Researcher: The surface in question is a set of strands and flanking loops on a phage head closure protein from an unclassified Sphingobacterium. The binder is a nanobody, numbered sequentially.

Target: MALNVGAGRRRERISIYKNEVVRDLGGGTTTKETLYWDTWAWVKEIKGTRVAETFQDSLKKVYSVLIRYRDDKELNNAMQVEIRGKKTTIENIDNVELQGKYIEIIVKVQ

Starting nanobody: QVQLVESGGGLVQAGGSLRLSCAASGSISDFILLGWYRQAPGKQRELVAAIIGDGDIDYADSVKGRFTLSRDNAKNTVYLQMNSLKPEDTAVYYCNVYLGGAYWGQGTQVTVSS

Predicted complex (target, then binder):
Amino acid sequence: MALNVGAGRRRERISIYKNEVVRDLGGGTTTKETLYWDTWAWVKEIKGTRVAETFQDSLKKVYSVLIRYRDDKELNNAMQVEIRGKKTTIENIDNVELQGKYIEIIVKVQ
Amino acid sequence: QVQLVESGGGLVQAGGSLRLSCAASGSISDFILLGWYRQAPGKQRELVAAIIGDGDIDYADSVKGRFTLSRDNAKNTVYLQMNSLKPEDTAVYYCNVYLGGAYWGQGTQVTVSS
């Protein structure tokens, strides 16, 4: 879903979560979801035939999420992104500008 | 697949102006980033100007106030008006759009003589 009209910057807040493996007292492990980074992003839905051709999942909504690059905030495909209250999985991370200004994250709503 | 065709480059004297155009084979309103990058010999490719999301525009500091980025969604075309050109603006200028990856044009040469 594309961002609708608002004055100014036309960005929205997103929350990025990472999964941490936590050991229990019995030597087993569990997974804990931890907030990693809240940030502003530009968000645009990837629609229609482009979804089917690019990501091979015609039933799920897919978003392009653009954020400014930060060298202290590394991202990986195991993280999740919450957009408009919905959890999404990361399908791809691309450094949009080879000169280090933006990162595009492709996410799929579960 | 999107194809991008740049035009409008050339040779111009310092202080002059050029207007670059980038015609896309499909709708440009679908992309999250639309813009221009440039690469001078021996240097890394750098962002010149980009339209992000629904209309936020980012300019490189070196071109602010001299270059103006615009688009015409009906013509699927992105424009870069370059005024007050300097020799250091000499480069190959590439049109670029992003959605689920990058698409690049072939580039157009801009040469600014002193």
């Amino acid at each position: 879903m594309a961002l609708n009209v608002g004055a100014g910057r036309r960005r929205e807040r997103i929350s990025i979560y990472k999964n941490e493996v936590v050991r229990d007292l019995g030597g087993g492990t569990t997974t804990k979801e931890t907030l990693y980074w809240d940030t502003w992003a530009w968000v645009k839905e990837i629609k229609g035939t482009r979804v089917a051709e690019t990501f091979q999942d015609s039933l799920k909504k897919v978003y392009s999420v653009l954020i400014r690059y930060r060298d202290d905030k590394e991202l990986n495909n195991a993280m999740q992104v919450e957009i408009r209250g919905k959890k999404t999985t990361i399908e791809n991370i691309d450094n949009v500008e080879l000169q280090g200004k933006y990162i595009e994250i492709i996410v799929k709503v579960q | 697949q999107v194809q991008l065709v740049e035009s409008g480059g050339g040779l111009v004297q310092a202080g002059g102006s050029l207007r670059l155009s980038c015609a896309a084979s499909g709708s440009i309103s679908d992309f999250i980033l639309l813009g221009w990058y440039r690469q001078a010999p021996g240097k890394q490719r750098e962002l010149v100007a980009a339209i992000i999301g629904d209309g936020d525009i980012d300019y490189a500091d070196s071109v602010k106030g001299r270059f103006t980025l615009s688009r015409d969604n009906a013509k699927n075309t992105v424009y870069l008006q370059m005024n007050s050109l300097k020799p250091e603006d000499t480069a190959v200028y590439y049109c670029n759009v992003y959605l689920g990856g990058a698409y690049w044009g072939q580039g157009t040469q801009v040469t600014v003589s002193s």

Modeller: All structures and changes in binding here are predictions, not measurements.

Researcher: I52L with Y98W: keep or toss?

Modeller: Toss; predicted binding worsens. In CDR2, leucine retains isoleucine's contacts with target W42 and Y102. In CDR3, the larger ring at 98 moves from target V96 to D94. CDR1 loses its links to target K44 and R50, which may explain the decline.

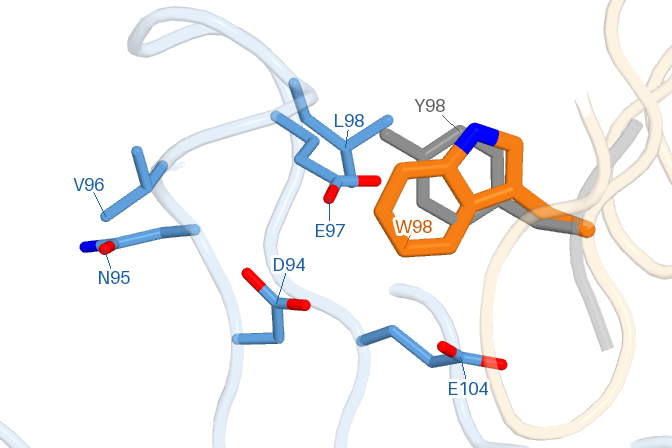
Y98W near target D94 and V96, with the old side chain gray, the new orange and the target blue. Dashes in these pictures mark polar contacts in a single prediction; a bond that most other predictions lack is treated as absent in the text.

Researcher: What do D30T and Y103F do to complex formation?

Modeller: They are predicted to leave it about unchanged. CDR1's D30 gives up a salt bridge to target R50, so that pairing seems dispensable. Binder 103, previously without steady contact, only grazes R50.

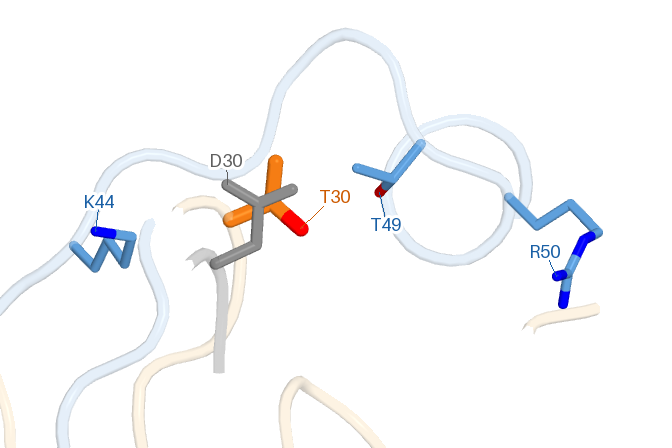
D30T beside target K44, T49 and R50.

Researcher: Verdict on S29D with G100S?

Modeller: Detrimental, as modelled. The binder shifts, losing backbone hydrogen bonds from S29 to target K44 and from G100 to target E104. Glycine may suit that close approach, though neither swap is isolated.

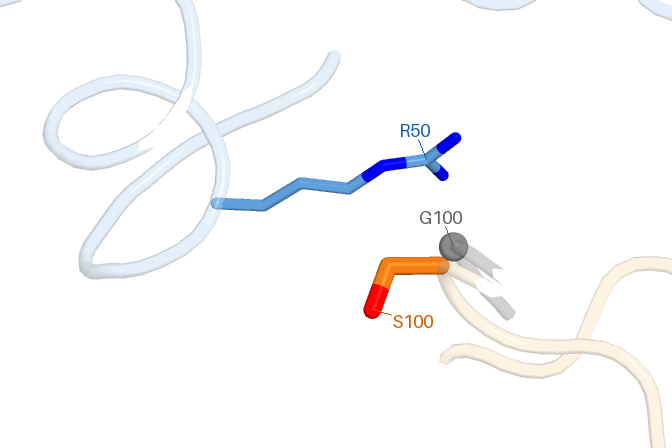
G100S near target R50, with the old binder laid onto the new pose.

Researcher: Will the I32E, I52W candidate bind worse?

Modeller: Yes, far worse by prediction, with no reliable placement. Binder I32 had nestled among target W42, K44, S64, V65 and L66. Burying a charge there is probably costly, and tryptophan at 52 may crowd its neighbours.

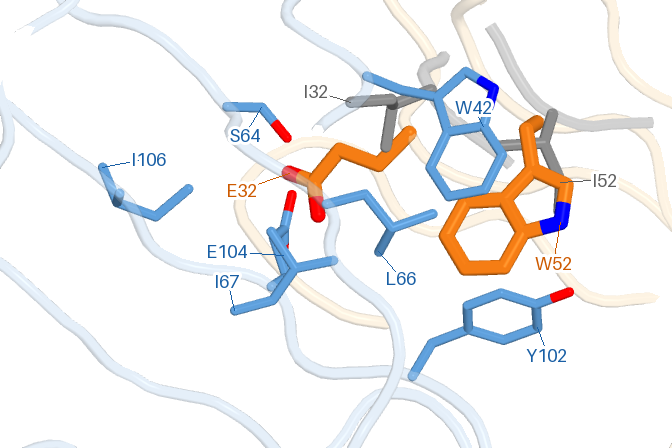
I32E and I52W laid onto the earlier pose, near target W42, L66 and Y102.

Researcher: Would G55D with L99R improve our hit?

Modeller: Yes, a predicted improvement, and this becomes the running best. Binder 55 makes no steady contact either way. Arginine at 99 lies against target I46 and R50 as leucine did, despite R50's like charge. The contacts don't explain the gain.

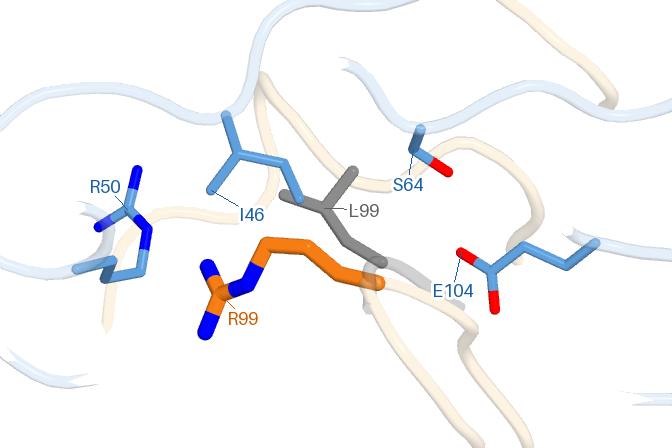
L99R beside target I46 and R50.

Researcher: Y98R with R99L: keep or toss?

Modeller: Keep; predicted binding improves, giving a new running best. Tyrosine rested on target V96 and E104, whereas arginine forms salt bridges with target D94, E97 and E104. Restoring leucine at 99 keeps the target I46 contact and removes the like charge near R50. Matching the acidic cluster probably matters, but both swaps may contribute.

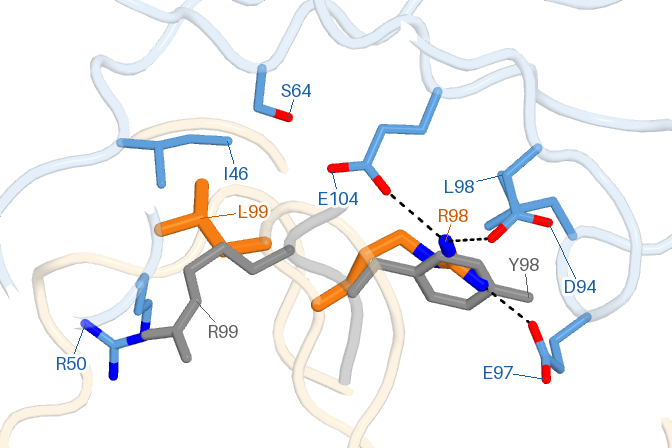
Y98R and R99L with target D94, E97, E104, I46 and R50.

Researcher: How about complex formation with I52V and L99I?

Modeller: Predicted to be essentially unaffected. Valine still meets target W42 and Y102, while isoleucine holds target I46 and adds S64. Similar aliphatic side chains seem to do the same job.

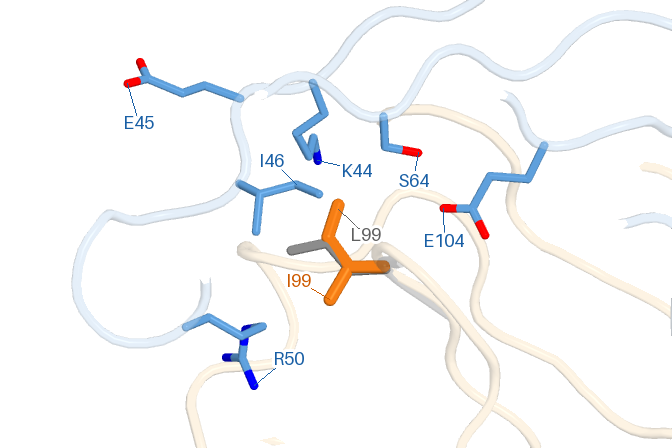
L99I beside target I46 and S64.

Researcher: Verdict on I32Y with R98F?

Modeller: Strongly detrimental in the prediction. Y32 adds hydrogen bonds to target W42 and S64 but loses V43 and V65, and the binder shifts. Uncharged F98 touches target V96 and E104 but forfeits the salt bridges.

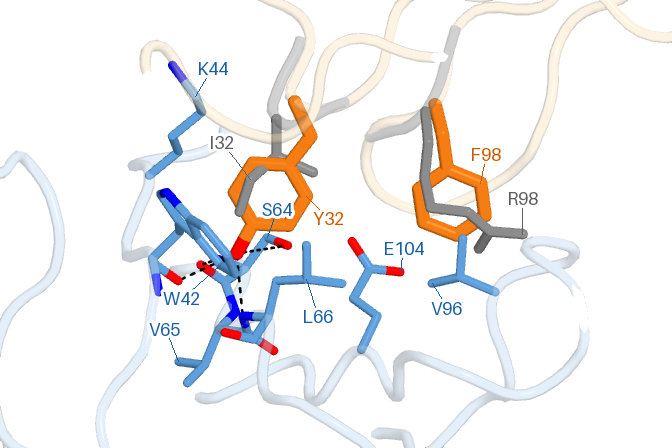
I32Y and R98F with target W42, S64, V96 and E104.

Researcher: Will L33F with D54N bind worse?

Modeller: No, about equally, as computed. Binder L33 only skimmed the target, while phenylalanine settles against target L98 and Y102. N54 trades salt bridges to target R10 and K44 for a hydrogen bond to K44. A gain and a loss may cancel.

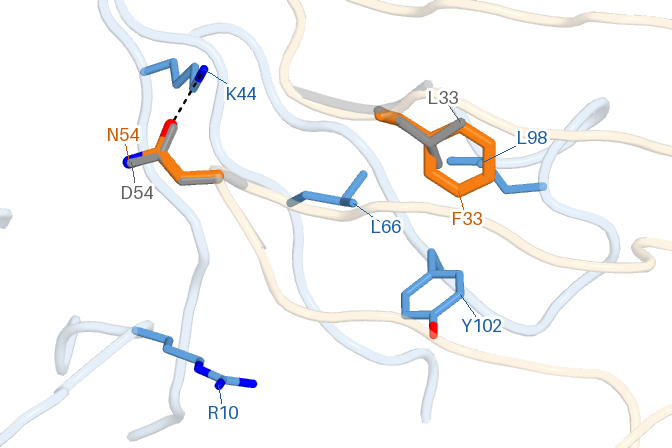
D54N and L33F with target R10, K44, L98 and Y102.

Researcher: Would I52G with L99W improve on the running best?

Modeller: No, a large predicted setback, with no dependable binding arrangement. Glycine removes the side chain covering target W42 and Y102, and tryptophan may be too bulky beside target I46.

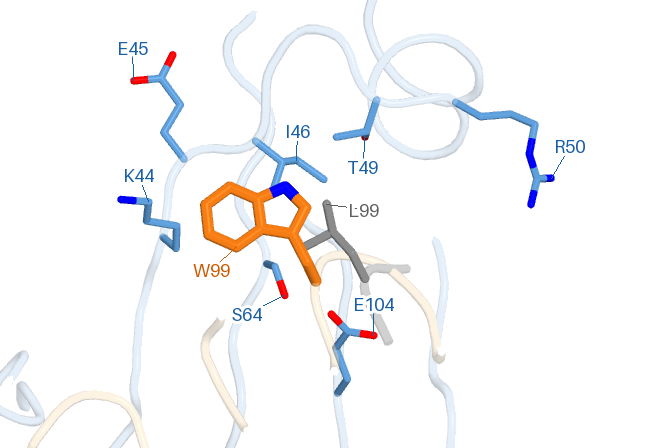
L99W near target I46 and R50.

Researcher: I52W with G53N: keep or toss?

Modeller: Toss; predicted binding worsens sharply. W52 leaves target W42 and Y102 for R9, L66 and L98, and N53, like the glycine, makes only glancing contact. The binder shifts and its I32 loses target W42 and V43, suggesting too much bulk in CDR2.

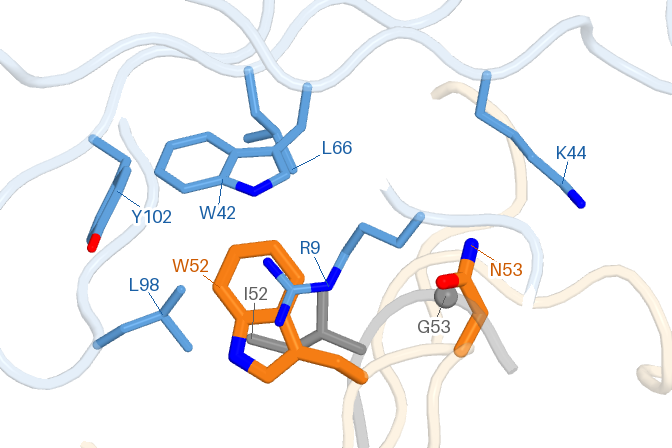
I52W and G53N with target R9, W42, L66 and Y102.

Researcher: And complex formation with I32Y and I52F?

Modeller: Predicted to be strongly disfavoured. Y32 again gains hydrogen bonds while losing target V43 and V65. F52 keeps target Y102 but exchanges W42 for L98. The binder shifts, plausibly because rings fit poorly where the isoleucines sat.

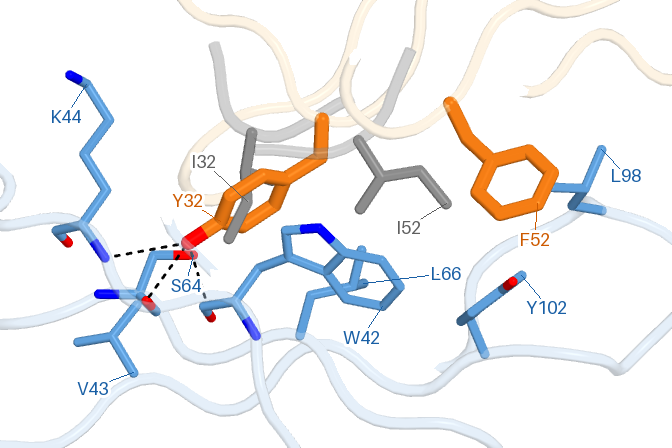
I32Y and I52F with target W42, L98 and Y102.

Researcher: Verdict on D30E with D55W?

Modeller: Neutral, by prediction. The longer E30 bridges to target R50, and W55 leans on target R10; the aspartates only brushed them. These contacts appear to add little.

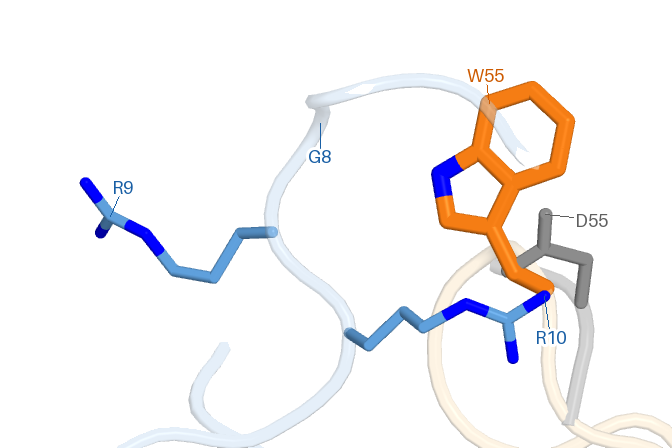
D55W beside target R9 and R10.

Researcher: Will D30W with R98H bind worse?

Modeller: Yes, the prediction is far worse. W30 moves from the fringe of target K44 and R50 onto T49. Histidine, shorter and mostly uncharged, hydrogen-bonds to target E104 but loses the salt bridges, the likelier cause.

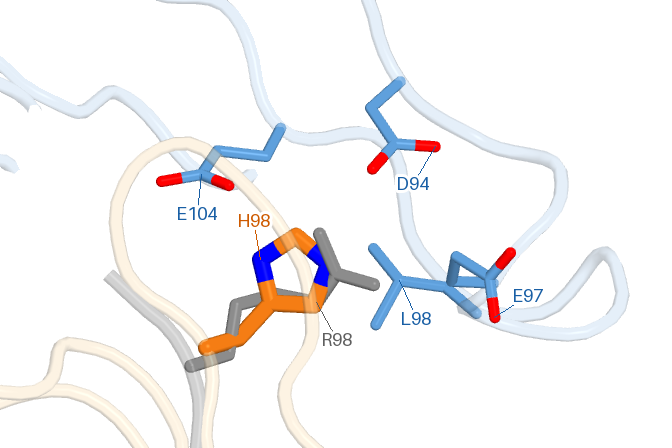
R98H with target D94, E97 and E104.

Researcher: Would S29D with I32Y improve our hit?

Modeller: No, a large modelled setback. D29 preserves the backbone bond to target K44, but Y32, despite bonding to target S64, loses W42, V43 and V65. Every candidate with Y32 fares much worse, which implicates it, though it never appears alone.

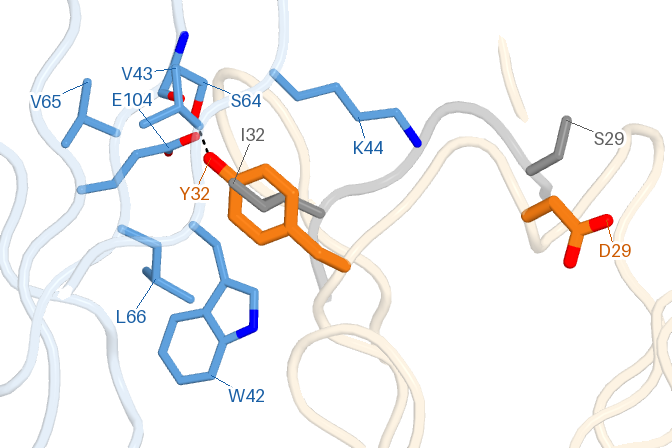
I32Y and S29D with target W42, K44 and S64.

Researcher: D54E with R98W: keep or toss?

Modeller: Toss; predicted binding drops steeply. E54 keeps its charge yet loses the bridges to target R10 and K44. W98 touches target D94 and hydrogen-bonds to E104, but cannot replace arginine's charge pairing.

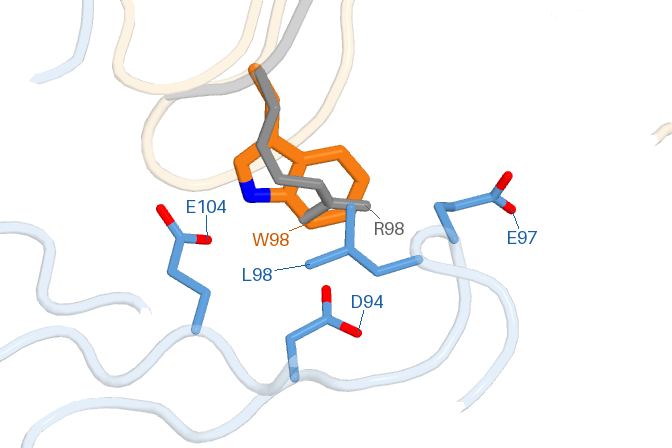
R98W with target D94, E97 and E104.

Researcher: Which design is best overall?

Modeller: The one carrying G55D and Y98R, predicted to bind far better than the start, with a confidently modelled interface.

Final nanobody: QVQLVESGGGLVQAGGSLRLSCAASGSISDFILLGWYRQAPGKQRELVAAIIGDDDIDYADSVKGRFTLSRDNAKNTVYLQMNSLKPEDTAVYYCNVRLGGAYWGQGTQVTVSS

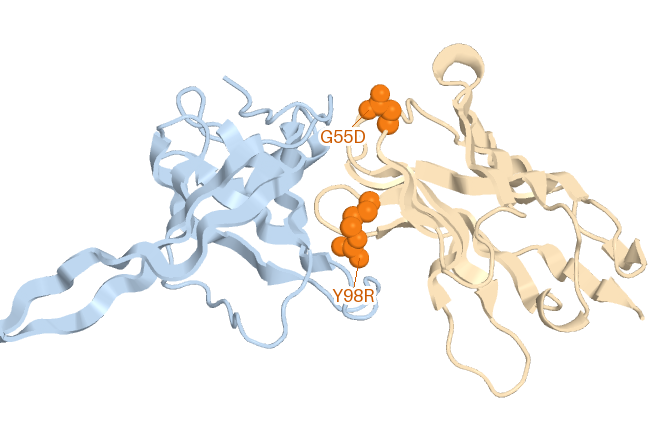
The final complex, target pale blue and binder pale orange, with G55D and Y98R as orange spheres.

Researcher: What does this target want from a binder?

Modeller: The predictions favour arginine at binder 98, facing target D94, E97 and E104, and compact hydrophobic side chains around target W42: isoleucine at 32, and isoleucine or valine at 52. Leucine or isoleucine at 99 covers target I46. They also favour preserving the backbone bonds from binder S29 to target K44, framework R45 to target Q99, and G100 and G101 to target E104. Binder 30 and 55 look more permissive. Judging from paired swaps, avoid rings at 32, 52 and 98, a buried charge at 32, and glycine at 52.